A nanobody against an ArsR-type protein from Pyrodictium occultum

The target is an ArsR-type helix-turn-helix protein, or possibly one domain of it: MVVMEVIFVEEHPLRARILQLLREHGAVYYSELLRSLEASRATLSWHLYVLLREGRVGAIRYRRYTIYYLRGRELEAVRSIAGRDRLFCSVLRDLAAGARPEEVAARYGISVRGLEGLRELARRLRGRLDEVCGEEQNVGE

Our starting binder is a nanobody, numbered sequentially along its chain: EVQLVESGGGLVQAGESLRLSCAASGSISSINAWGWYRQPPGKQREGVAAIFWNGDIEYAESVKGRFAISKANAKNTVYLQMNSLRPEDTAVYYCKVIYGEYIYWGQGTQVTVSS

Predicted structure:
């Protein structure tokens, strides 16, 4: 059992910068992090793994994208993603209402893998999703 | 802000047991992850045990089988049961708590194991 890599990891400027970008933008795509940080894929993936394992950051897959956000700031994350994709709130609402991922995938033409993590995000926002995904078209940033 | 209160350290002989406690207080709803670290004399701080946000528990190889981490969510408290203590376990033990995006550290409690 390997405990040493994550449990022994000290703070790192790159992880501080990742957290800052997530605070600023609500949610950031993996490719955007790569470009913004000028880090190798291996380096970025390691630091994201540390943040994910620690529970400071969450990740979802949506369509073909991997998207990161700060745990505890899910409404900001949803607002950010919804501003980029008009269907996101509908997908999230269906998952929050208990629709099976297979049904949602078929309904919106998204693979089941492309919905990974979204049900958990929707569950954490239950009762508050209408704040950012109400009947009004909340598609702006 | 999260405040951490560590307790349970002390002086013991090799082979004996100690139980450390770390209580988190402040305006908090839930803790993402808990960890115990230690700093042996003249060495860098090293991880001992952790409960990660997904519930996984991990231990440093040197303490596996002897130490057990546990938590009481209702009390916002994490414990470290340290059995079969050895002189090399002598260190200042620190509690680490992750709440939201932030990391908090306790002040440390001394554990000294004499032969």

The site includes the target's loop residues Val6 to Val9, Gly55, Arg56 and Arg71 to Arg73, along with Arg23, Arg53 and Glu54 in helices. Everything said here about structure and binding comes from computation, not measurement. Every swap is made in the binder's best design so far, which we call the incumbent.

We begin with alanine in place of Phe52 and tyrosine in place of Ile103. In CDR2, Phe52 rests on target Val6 and Arg53; in CDR3, Ile103 rests on target Arg56. This variant is predicted to bind worse. Tyr103 adds hydrogen bonds to target Glu54 and Arg56, but Ala52 hardly reaches the target, and losing the ring may outweigh that gain.

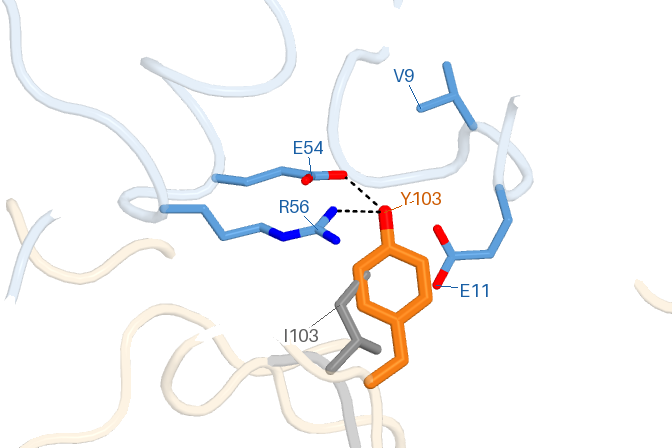
Tyrosine in place of Ile103 near target Glu11, Glu54 and Arg56, with the old side chain gray, the new one orange and target residues blue. Here and below, any dashes link polar atoms that lie close in one sampled model; a bond that most other predictions lack is treated as absent in the text.

Next come tyrosine in place of Trp53, which lies against target Gly55 and Arg71, and proline in place of Ile103, beside target Arg56. Here's the takeaway: predicted binding improves, and this becomes the incumbent. Both keep their neighbours, while Tyr53 adds a hydrogen bond to target Arg71 and a backbone one to target Arg53. Those bonds plausibly help, though proline may contribute too.

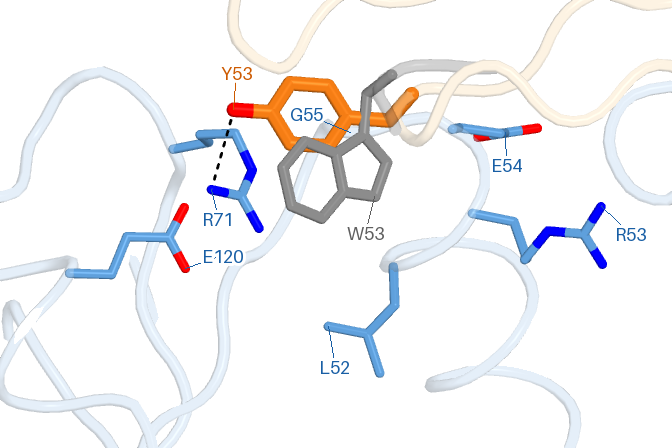
Tyrosine in place of Trp53, with target Arg53, Gly55 and Arg71.

Now we put serine in place of Tyr53, phenylalanine in place of Tyr59, arginine in place of Tyr102 and threonine in place of Pro103. Tyr53 holds the contacts just described, Tyr59 grazes target Met4 and Glu5, and Tyr102 and Pro103 meet target Arg23 and Arg56, respectively. The model says the interface weakens. Ser53 bonds to the target's backbone but gives up Gly55 and Arg71, and positions 102 and 103 lose most of their contact, so the cost may be shared.

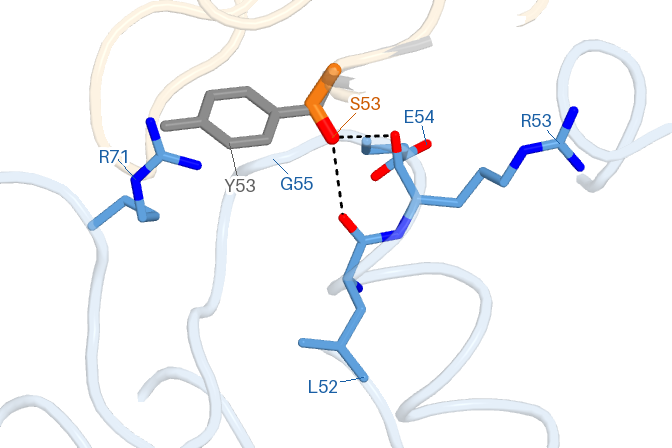
Serine in place of Tyr53, with target Leu52, Arg53, Gly55 and Arg71.

Consider leucine in place of Ala33, which sits in CDR1 against target Glu54, with glycine in place of Phe52, which covers target Val6, Ile7 and Arg53. The variant is predicted to bind far worse. It settles into no reliable arrangement, so contacts cannot tell us which swap is responsible.

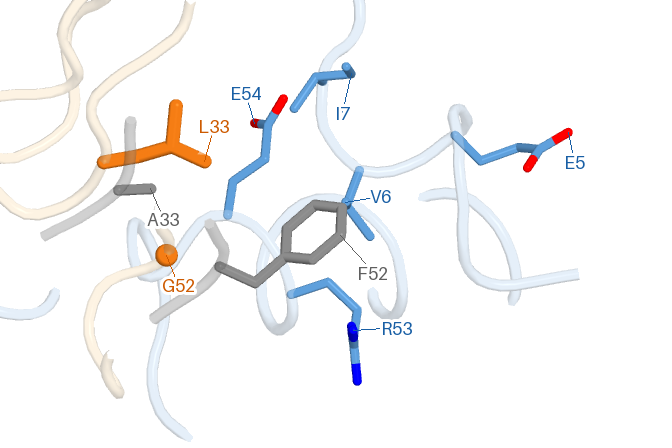
Leucine in place of Ala33 and glycine in place of Phe52, with target Val6, Ile7, Arg53 and Glu54.

Take glutamate in place of Asp56, tyrosine in place of both Ile98 and Gly100, and leucine in place of Tyr102. Asp56 only brushes target Arg53, and Gly100 skims target Gly55, Arg56 and Arg71. Ile98 touches target Glu54 and Arg56, and Tyr102 touches target Arg23. The takeaway is that predicted binding improves, and all these swaps carry forward.

Glu56 forms a salt bridge with target Arg53, Tyr98 hydrogen-bonds to target Arg56, and Tyr100 lies against target Arg71 and Gly72, while Leu102 makes no lasting contact. The binder also shifts, bringing its framework residues Tyr37 and Arg45 onto target Val9. Longer side chains seem to fill unused space, but we cannot credit any one yet.

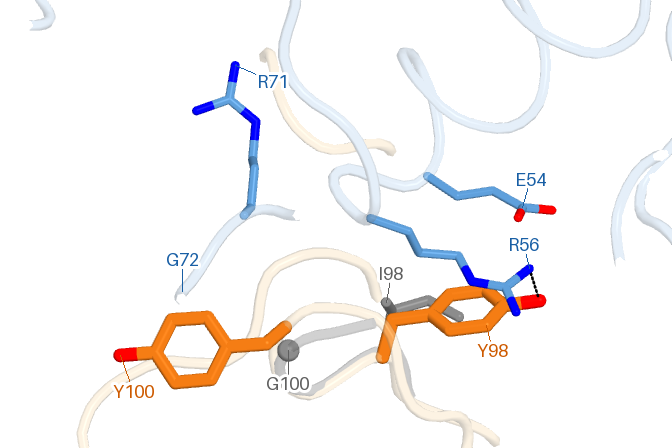
Tyrosines in place of Ile98 and Gly100, with target Glu54, Arg56, Arg71 and Gly72.

Now try isoleucine in place of Ala33, the neighbour of target Glu54. The model says this weakens the interface. Ile33 still touches Glu54, while the binder's Phe52 no longer does. A side chain branched close to the backbone may fit awkwardly here.

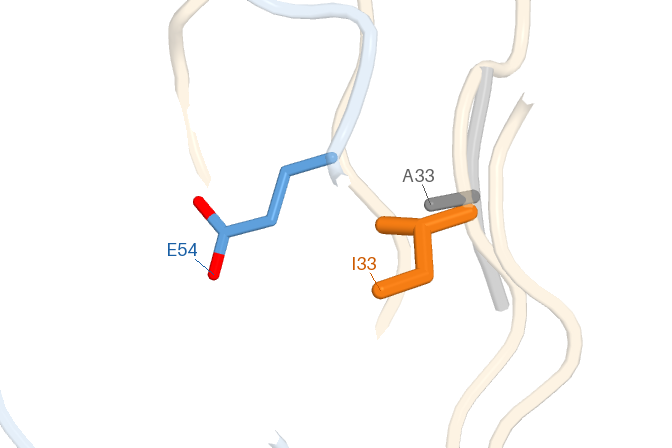
Isoleucine in place of Ala33, with target Glu54.

We turn to tryptophan in place of Tyr53, which bonds to target Arg53 and Arg71, and arginine in place of Tyr59, which grazes target Ile7. The variant binds worse, according to the prediction. Trp53 still covers target Gly55 and Arg71 but loses the hydrogen bonds, while Arg59 stays peripheral. That points toward position 53 without isolating it.

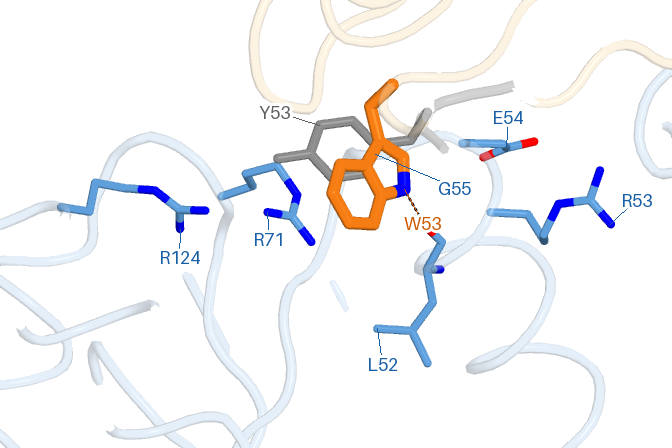
Tryptophan in place of Tyr53, with target Arg53, Gly55 and Arg71.

What about isoleucine in place of Leu102, which has no persistent partner on the target? Here the takeaway is that predicted binding holds about steady, and the incumbent stays. Ile102 finds no partner either, which likely explains the indifference.

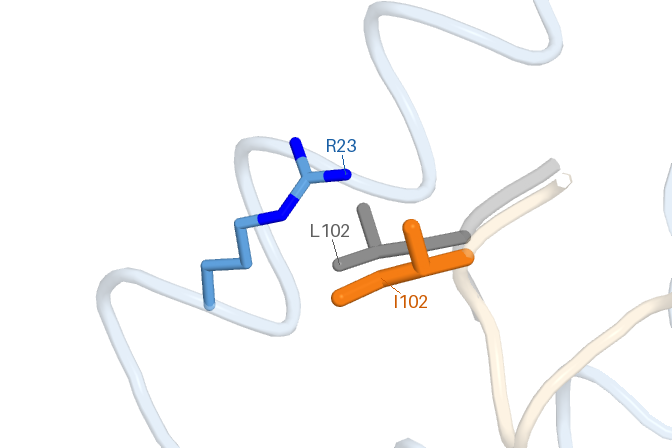
Isoleucine in place of Leu102, with target Arg23.

Next is lysine in place of Glu58, a CDR2 residue that leans on target Arg53 and forms a salt bridge with it. The model says the interface weakens. Lys58 sets a positive charge beside that arginine, presumably turning attraction into repulsion, and the framework loses touch with target Val9.

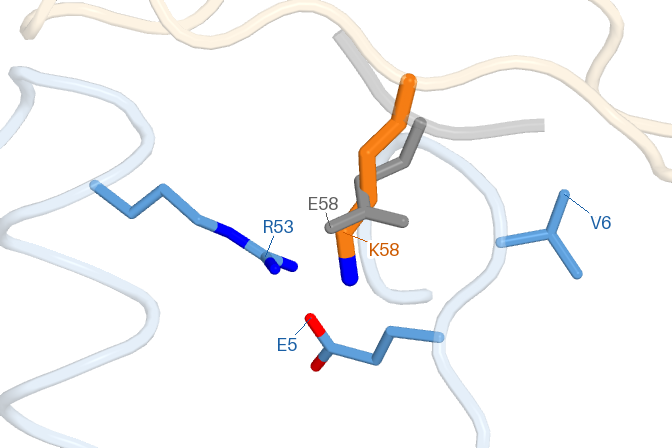
Lysine in place of Glu58, with target Glu5, Val6 and Arg53.

We also try arginine in place of Glu58, the same partner of target Arg53. This variant is predicted to bind worse. Arg58 finds a salt bridge with target Glu5, but that apparently cannot repay the lost pairing and the like charge beside Arg53.

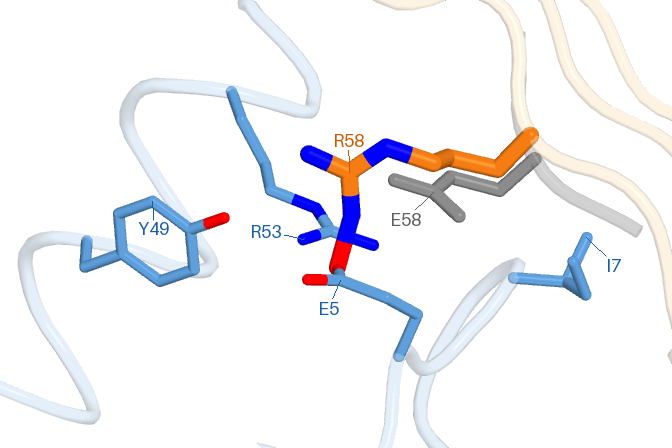
Arginine in place of Glu58, with target Glu5 and Arg53.

Back in CDR3, we put isoleucine in place of Tyr100, whose ring lies against target Arg71 and Gly72. The takeaway: predicted binding deteriorates sharply. Ile100 only skims that loop, and the binder's Arg45 leaves target Val9. This lone swap suggests that the tyrosine's reach and flat face matter greatly.

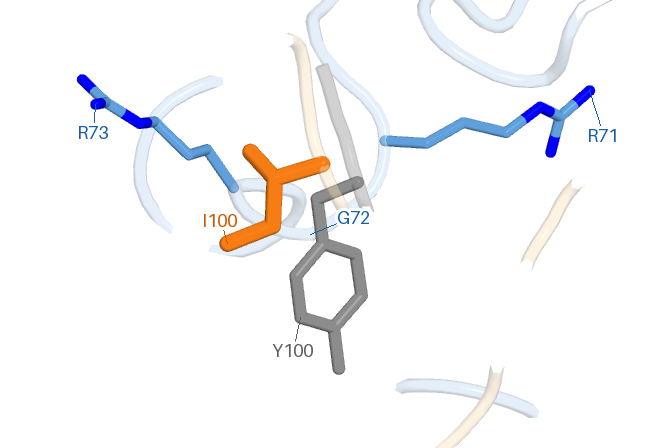
Isoleucine in place of Tyr100, with target Arg71, Gly72 and Arg73.

Now combine valine in place of Ala50, glutamine in place of Tyr53, glutamate in place of Lys96 and aspartate in place of Tyr100. Ala50 touches target Ile7, Lys96 brushes target Phe8 and Val9, and both tyrosines meet target Arg71. The model says the interface weakens greatly, and it offers no trustworthy placement. Removing both rings is a plausible cause, but there are no contacts to check.

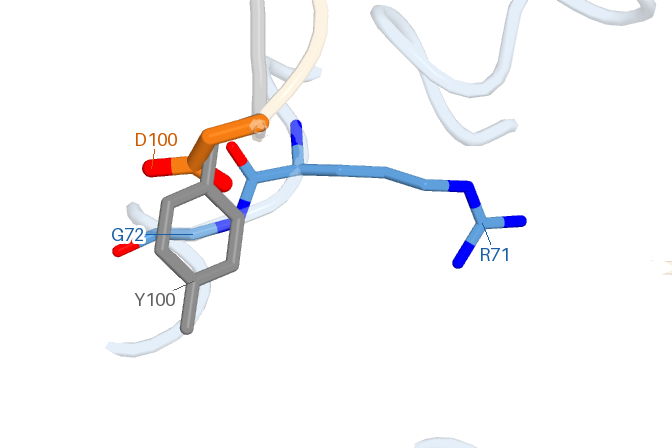
Aspartate in place of Tyr100, laid onto the incumbent's pose, with target Arg71 and Gly72.

Consider serine in place of Tyr53, which spans target Arg53, Gly55 and Arg71, with lysine in place of Tyr59, on the fringe near target Ile7. The variant is predicted to bind far worse. Ser53 bonds to the backbone of target Leu52 and Arg53 but leaves Gly55 and Arg71, while Lys59 stays marginal. Backbone bonds seem a poor substitute for the ring, though lysine may share the blame.

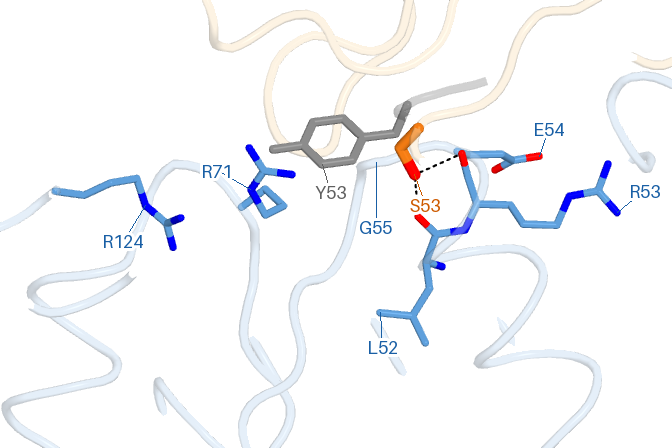
Serine in place of Tyr53, with target Leu52, Arg53, Gly55 and Arg71.

Next we put aspartate in place of both Glu56 and Leu102, isoleucine in place of Tyr98 and glycine in place of Tyr100. Glu56 pairs with target Arg53, Leu102 is free, and the tyrosines engage target Arg56 and Arg71, respectively. The takeaway is that predicted binding deteriorates. Asp56 keeps the salt bridge and Asp102 makes one with target Arg23. These apparently cannot offset the lost tyrosine contacts and the framework's retreat from target Val9.

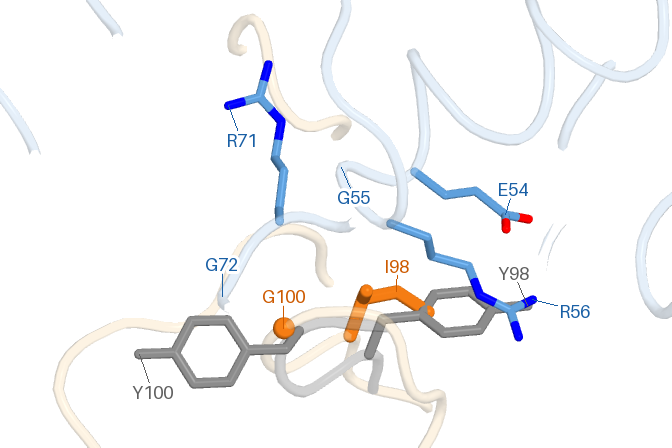
Isoleucine in place of Tyr98 and glycine in place of Tyr100, with target Glu54, Arg56, Arg71 and Gly72.

Now take phenylalanine in place of Ala33, against target Glu54. The model says this strengthens the interface, making it the incumbent. Phe33 touches Glu54 and the binder's Phe52 lets go of it, just as with isoleucine, so the contacts don't explain the difference. A flat ring may simply fit better.

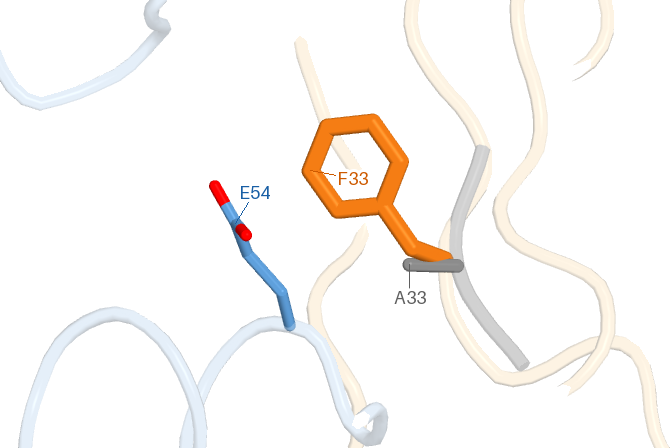
Phenylalanine in place of Ala33, with target Glu54.

We try valine in place of Phe52, which rests on target Arg53, and tryptophan in place of Tyr98, which lies against target Glu54 and Arg56. The variant is predicted to bind far worse. Both keep those neighbours, but the hydrogen bonds to Arg56 from position 98 and from the backbone of binder Glu101 disappear. Those losses may outweigh a new bond from binder Tyr53 to target Glu120, and either swap could be responsible.

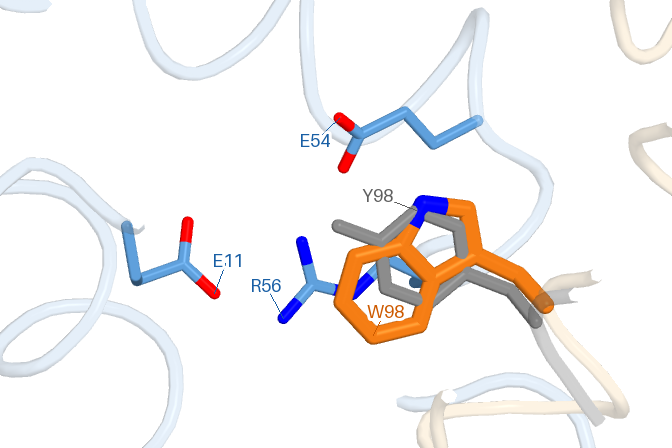
Tryptophan in place of Tyr98, with target Glu11, Glu54 and Arg56.

The best design overall carries Phe33, Tyr53, Glu56, Tyr98, Tyr100, Leu102 and Pro103, and is confidently modelled and predicted to bind far better than the start: EVQLVESGGGLVQAGESLRLSCAASGSISSINFWGWYRQPPGKQREGVAAIFYNGEIEYAESVKGRFAISKANAKNTVYLQMNSLRPEDTAVYYCKVYYYELPYWGQGTQVTVSS

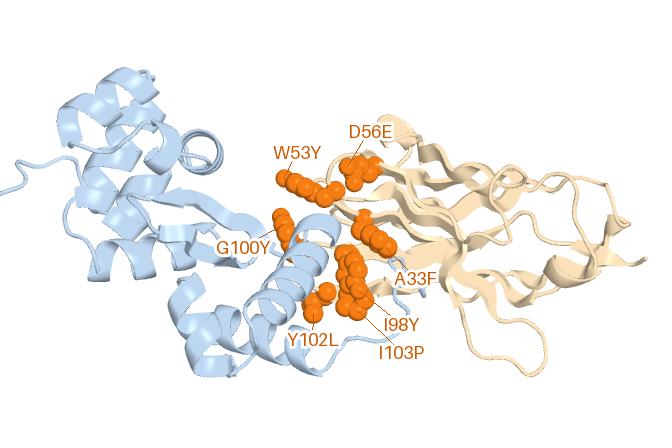
The final complex, with the target pale blue, the binder pale orange and side chains that differ from the start as orange spheres.

So what does this target want? The predictions favor aromatic rings and acidic side chains against its arginine-rich face. Single swaps support tyrosine at binder position 100 against target Arg71 and Gly72, phenylalanine at 33 against target Glu54, and glutamate at 58 beside target Arg53. Combined swaps suggest keeping Phe52 and Glu56 by that same arginine, and tyrosines at 53 and 98 to hydrogen-bond with target Arg71 and Arg56. Binder Asn32 and Glu101, never varied, hold target Gly55 and Arg23, while the framework covers target Ile7 to Val9.

Position 102 accepts leucine or isoleucine about equally. The predictions argue against positive charge at 58 and isoleucine at 33 or 100 and, less directly, against shrinking the rings at 52 and 53 or putting tryptophan at 53 or 98.